Edits to a minibinder against 2-amino-4-hydroxy-6-hydroxymethyldihydropteridine diphosphokinase

The target is 2-amino-4-hydroxy-6-hydroxymethyldihydropteridine diphosphokinase from Xylanibacter caecicola, or possibly one domain of it.

Target sequence: MNNIIISLGSNTDQARNIILAVKMIGEMFPFAEFTEALWTEPVGMKSEKFLNCLCHIKSRDDMAAVESNLKYIERCIGRTAENSMKGIIAIDIDILKFNDTRLHTGDWQRDYIQKLIKNISF

Starting binder: KKLSKDIKKKIKEIIEKMDKMKLSKTTKKSIIRILRKVLENGDDDDEAPEQLEIFLEIIKEIL

Backbone model:
């Protein structure tokens, strides 16, 4: 059983898109546990504010399969490459940690991740 | 006042709809916490009541 931490972010229709992502992740991963959500300022782009949260999921799937499922959810919610180039992020779902392996290591320094990670049970 | 009553009704409808869904208790709690966070950031009284009702109707539809 793999322990996985993911991040969720949206800067357009933020509550709708985050709630839909939470619903779809919870349907796909029954033991998913989500943190509270935080409003954050965009970093490295001009855009509306982000709504962010973290999630801990448990799955027997390997990293590639989990990533494929999360990308499917992103597409269902409406993330497009065209909008992302314009700074419009319907939903962004990233694996931050897979078991003991950290991913997106630069992102771990962001304030919202440090605030929210302490709310995840180890 | 009317605003509070109509919003309260919409929130009850969302909760009732979620009770019929096969979602875990923790997922349902998370959705409610997100809704509360968004309503809190709606800035006191500055958001138009109709915008809040439309938002809650959209949330009900996606669930």
């Amino acid at each position: 059983m793999n322990n996985i931490i993911i991040s969720l972010g949206s800067n357009t229709d933020q509550a709708r898109n985050i709630i839909l992502a939470v619903k779809m992740i919870g349907e796909m991963f029954p033991f998913a546990e989500f943190t509270e959500a935080l409003w954050t300022e965009p970093v490295g782009m001009k855009s509306e504010k982000f709504l962010n949260c973290l999630c801990h999921i448990k799955s027997r799937d390997d990293m590639a399969a989990v990533e494929s499922n999360l990308k499917y959810i992103e597409r269902c919610i409406g993330r497009t490459a065209e909008n992302s180039m314009k700074g419009i992020i319907a939903i962004d779902i990233d694996i931050l940690k897979f078991n003991d392996t950290r991913l997106h290591t630069g992102d771990w320094q962001r304030d919202y991740i440090q605030k929210l990670i302490k709310n995840i049970s180890f | 006042k009317k605003l509070s009553k109509d919003i309260k009704k919409k929130i009850k409808e969302i909760i009732e709809k979620m009770d019929k869904m096969k979602l875990s208790k923790t997922t349902k709690k998370s959705i409610i916490r997100i809704l509360r966070k968004v309503l809190e950031n709606g800035d006191d009284d500055d958001e138009a009541p109709e915008q809040l009702e439309i938002f809650l109707e959209i949330i009900k539809e996606i669930l």

All structures here are predicted, and every binding outcome is computed from their interfaces rather than measured.

Each mutant is built on and compared with the template, the best binder so far. The first carries D46P, at a loop residue with no stable target contact. Predicted affinity falls. P46 makes no stable contact either, so the interface offers no explanation, though proline may restrict the loop unfavorably.

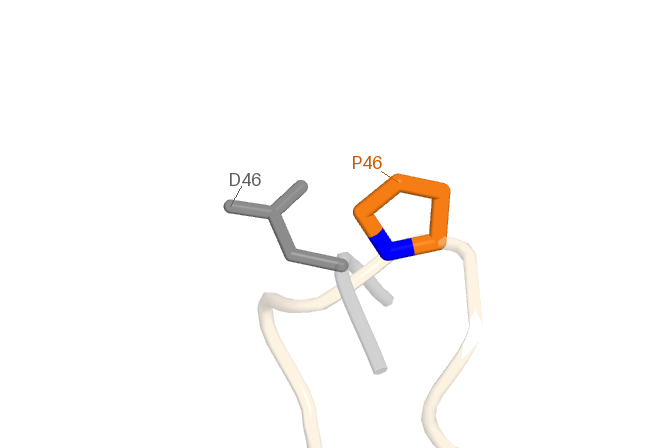
D46P, with no target residue near enough to draw; close-ups show the old side chain in gray, the new one in orange and target residues in blue. In every panel, a dashed line is a polar contact in that particular model; the text counts only contacts that most of the models share.

The next mutant combines T27Y and L63K. In the binder's helix 2, T27 grazes target V22, G26, A32 and F34, while the C-terminal L63 packs against target K23. Predicted affinity is far lower, and no reliable binding pose emerges. Tyrosine may crowd the interface, or the new lysine may repel target K23; the effects cannot be separated.

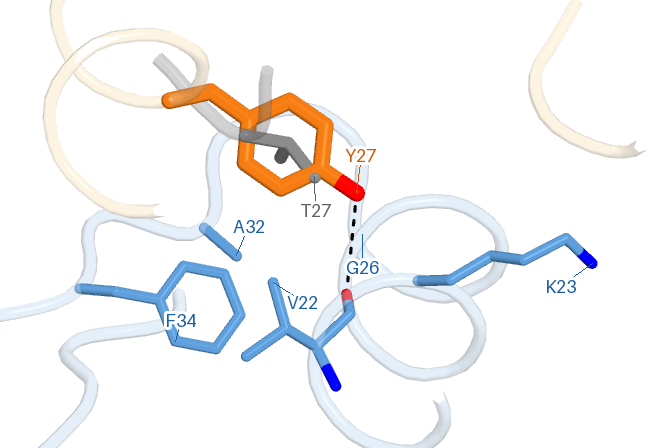
T27Y with target V22, K23, G26, A32 and F34.

L23Y and R33G are tested together. Binder loop residue L23 rests on target E27, and R33 in helix 2 hydrogen-bonds to the backbone of target F34. Predicted binding is improved, and this mutant becomes the template. Y23 now packs on target K23, which binder M21 leaves, and G33 has no steady partner. Binder K37 also gains contact with target W39. An aromatic ring suits the aliphatic stretch of a lysine, but neither edit can be credited alone.

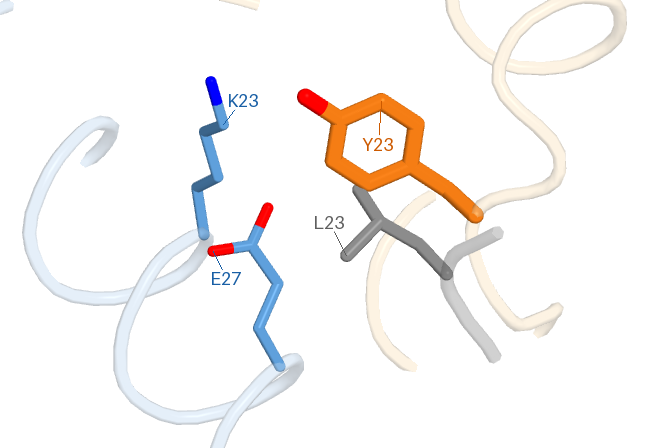
L23Y with target K23 and E27.

I31L alters a helix 2 residue that packs against target I19 and V22. The mutant scores far below the template and cannot be placed on the target with confidence. Leucine is as large and about as hydrophobic as isoleucine, so this site probably depends on where the side chain branches.

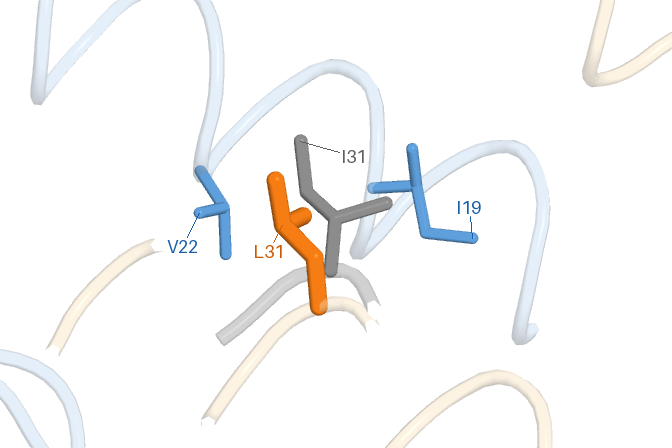
I31L with target I19 and V22.

T26G removes a helix 2 side chain at a position that hydrogen-bonds to the backbone of target A32. Predicted binding is essentially unchanged, and the template is kept. G26 makes no lasting contact, which suggests that the hydrogen bond contributes little.

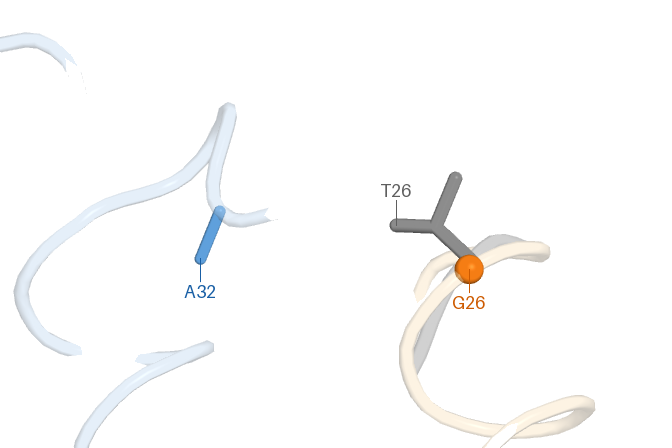
T26G with target A32.

In helix 3, I62N replaces a residue that packs on target R16 and L20 and hydrogen-bonds through its backbone to target K23. The edit is computed to be strongly unfavorable, leaving no dependable pose. Asparagine retains the backbone group, so the likely cause is lost nonpolar packing against the leucine and the arginine's carbon chain.

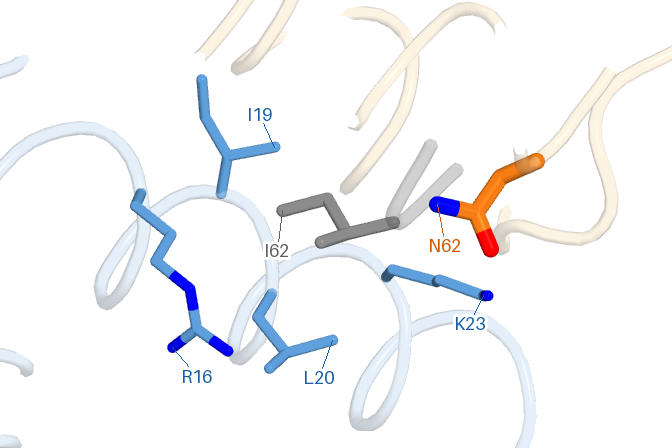
I62N, overlaid on the earlier design's pose, with target R16, I19, L20 and K23.

T27V swaps a hydroxyl for a methyl in a helix 2 residue that now lightly touches target V22 and G26. Predicted affinity rises, and the edit is carried forward. V27 brushes the same residues and target F34. Binder I34 takes over contact with target A15 from V38, and binder K37 gains a hydrogen bond to the backbone of target A37. Valine probably suits this nonpolar patch because it keeps threonine's shape without the polar group.

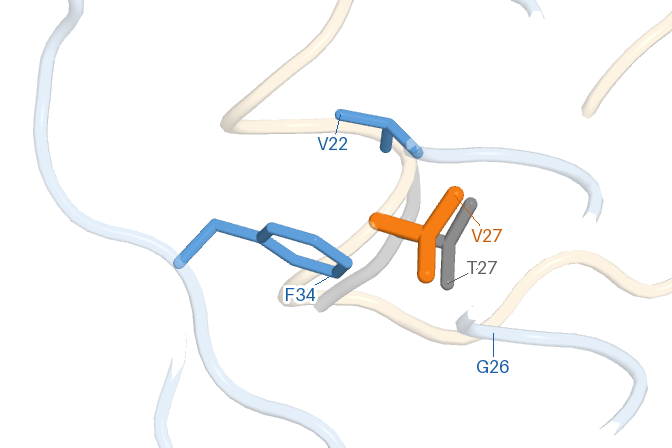
T27V with target V22, G26 and F34.

I34R changes the helix 2 residue that lies against target A15, I18 and I19. Predicted affinity falls sharply, and the binding pose becomes uncertain. A long, charged side chain is presumably hard to bury among these aliphatic residues.

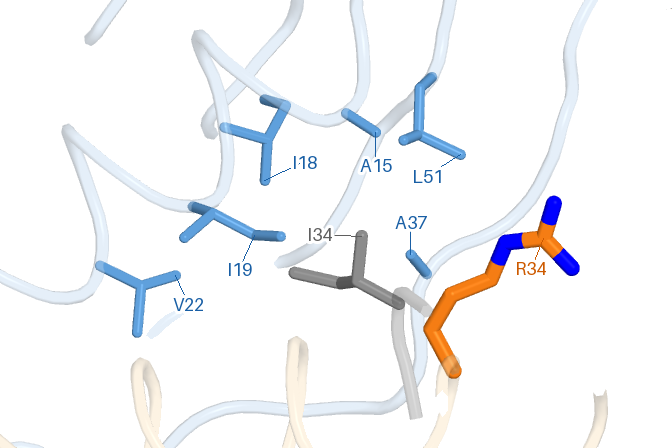
I34R, overlaid on the earlier design's pose, with target A15, I18, I19, V22, A37 and L51.

K37W comes next. In helix 2, binder K37 forms a salt bridge with target E36, hydrogen-bonds to the backbone of target A37 and packs on target W39. Predicted binding is greatly reduced, with no convincing model of the complex. The rigid indole may not fit where a slender lysine lies along the target's W39.

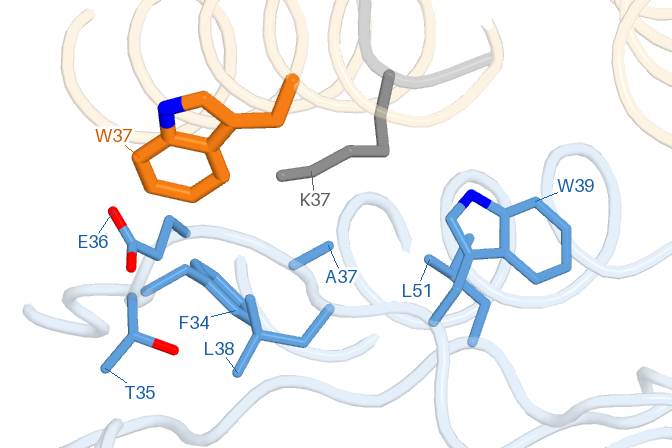
K37W with target F34, T35, E36, A37, L38, W39 and L51.

L63V shortens the binder's C-terminal residue, which by now only skims target I19 and K23. The mutant scores level with the template and is not retained. V63 makes the same faint contacts, consistent with a peripheral position that accepts either aliphatic side chain.

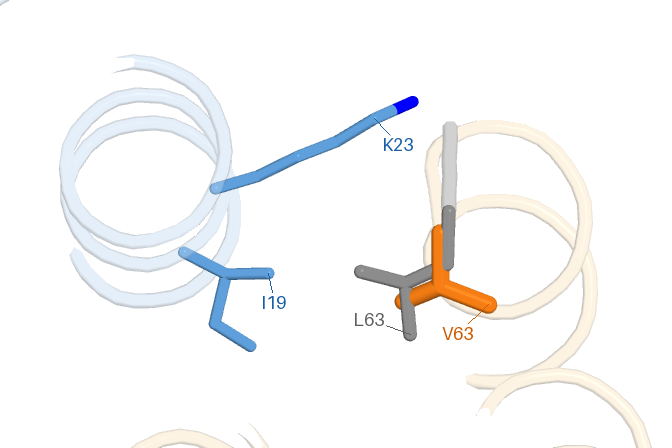
L63V with target I19 and K23.

T26K is paired with K37M, replacing the binder residues that bond to target A32 and to target E36 and A37, respectively; K37 also lies on target W39. Predicted affinity is about the same, so the template stands. K26 packs on target E33 and forms a salt bridge with it, while M37 packs against target A37, W39 and L51. A flexible, unbranched chain may matter more than charge at position 37, although the edits could be offsetting each other.

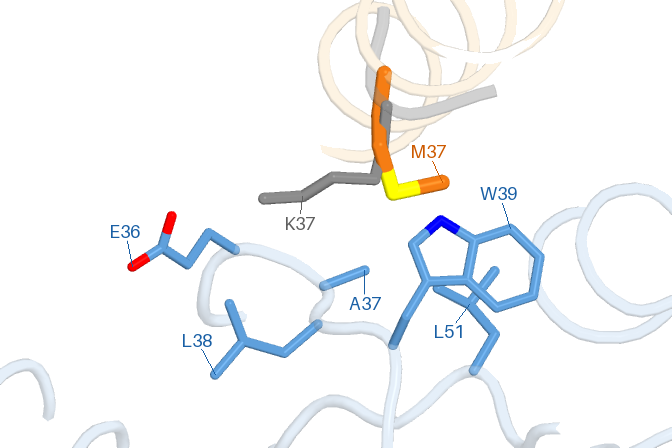
K37M with target E36, A37, L38, W39 and L51.

L63P revisits the terminal leucine and its light contact with target I19 and K23. Predicted affinity is much lower. P63 has no persistent target contact, binder I31 leaves target V22, and I59 leaves target R16. Binder K37 trades its hydrogen bond to target A37 for one from its own backbone to W39, and I58 gains target I19. Since valine is tolerated here, proline probably acts through the backbone, disturbing the end of helix 3 beside I62.

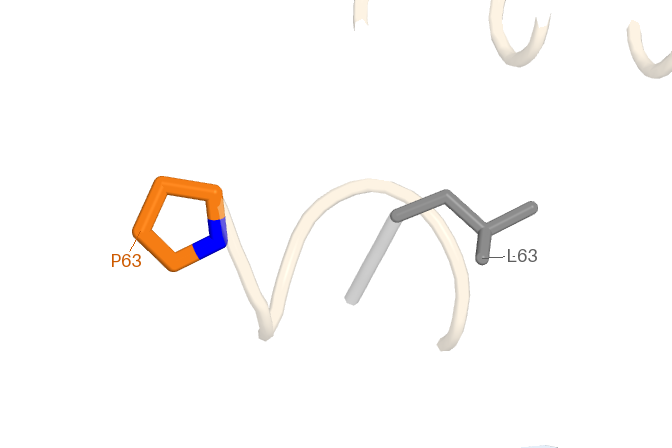
L63P, with the old binder overlaid on the new pose and no target residue near enough to draw.

T26H and V27W change neighbors in helix 2, where T26 bonds to the backbone of target A32 and V27 grazes target V22, G26 and F34. The pair is computed to be highly unfavorable. H26 packs on target A32 and hydrogen-bonds to the backbones of P30 and A32, W27 packs on target K23, G26, E27 and F34, and binder Q51 bonds to target D13. However, binder Y23 loses target K23, I34 loses target A15, and K37 packs on target A37 instead of bonding to it. Tryptophan may be displacing more useful contacts, in line with the T27Y mutant, but neither aromatic is tested alone.

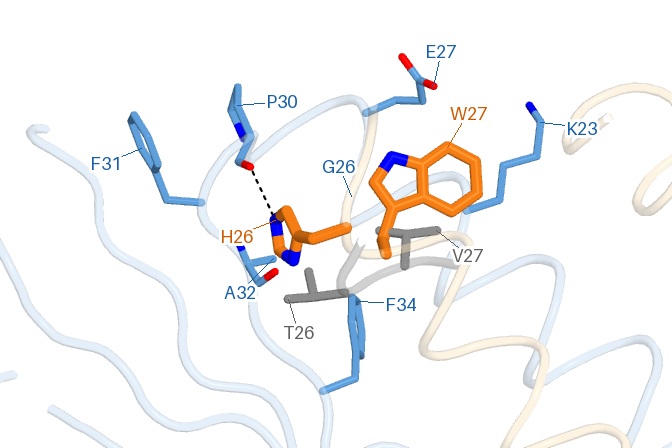
T26H and V27W with target K23, G26, E27, P30, F31, A32 and F34.

S30F enlarges a small helix 2 residue that sits against target F34. Predicted affinity falls steeply, and no trustworthy pose is found. The helix probably approaches the target too closely here to accommodate a ring.

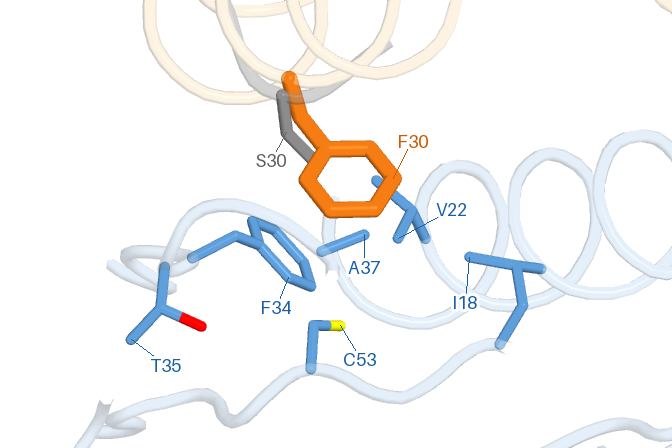
S30F with target I18, V22, F34, T35, A37 and C53.

L56F edits a helix 3 residue with no steady target contact. Predicted affinity is higher, and the mutant becomes the template. F56 also stays off the target, but binder V38 now packs on target A15 and W39, and I62 on target I19. Binder K37 loses its salt bridge to target E36 and its hydrogen bond to A37, and I59 leaves target R16. The effect appears indirect, perhaps through a shift in how the binder's helices pack together.

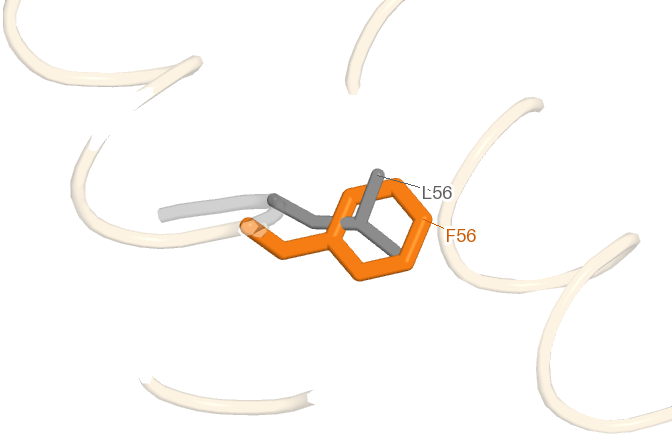
L56F, with no target residue near enough to draw.

S30D places a carboxylate at the helix 2 position that packs on target F34. This mutant scores well below the template and has no well-defined pose. Aspartate is only modestly larger than serine, so the cost may come from burying a charge against the aromatic ring, near target E33.

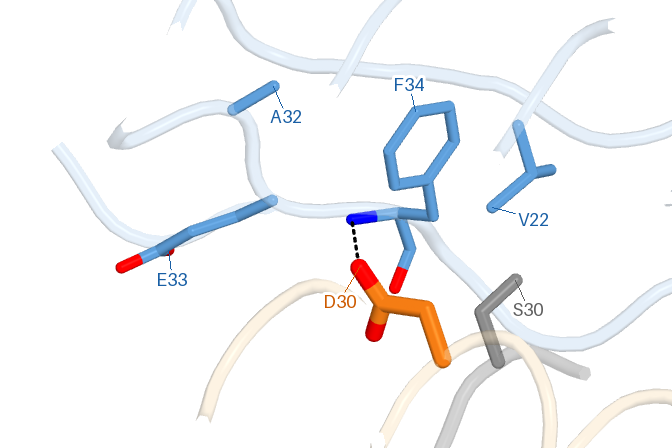
S30D with target V22, A32, E33 and F34.

The best design overall carries L23Y, T27V, R33G and L56F. Its predicted affinity is far higher than that of the starting binder, and its interface is modelled with confidence.

Final binder: KKLSKDIKKKIKEIIEKMDKMKYSKTVKKSIIGILRKVLENGDDDDEAPEQLEIFFEIIKEIL

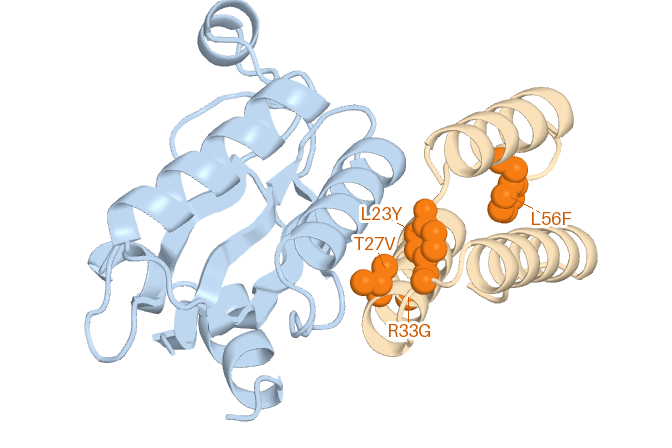
The final complex, with the target in pale blue, the binder in pale orange and side chains that differ from the start as orange spheres.

The predictions favor a close nonpolar fit against the target helix running from A15 to K23. Binder I31, I34 and I62 carry this interface, all touching target I19, and isoleucine is preferred over the single alternative tried at each. Binder L35, V38, F55, I58 and I59 complete the surface but are untested. Near target F34, the models favor a small, uncharged serine at binder position 30 and valine at 27. Position 37 appears to need a slender, flexible chain along target W39. Phenylalanine is favored at 56, away from the target, as is Y23 in combination with G33.

The polar contacts of binder positions 26, 33 and 37 seem dispensable, and added contacts alone do not ensure higher predicted affinity. The predictions argue against charge at 30 or 34, a polar side chain at 62, leucine at 31, large rings at 30, 37 and probably 27, and proline at 46 or 63.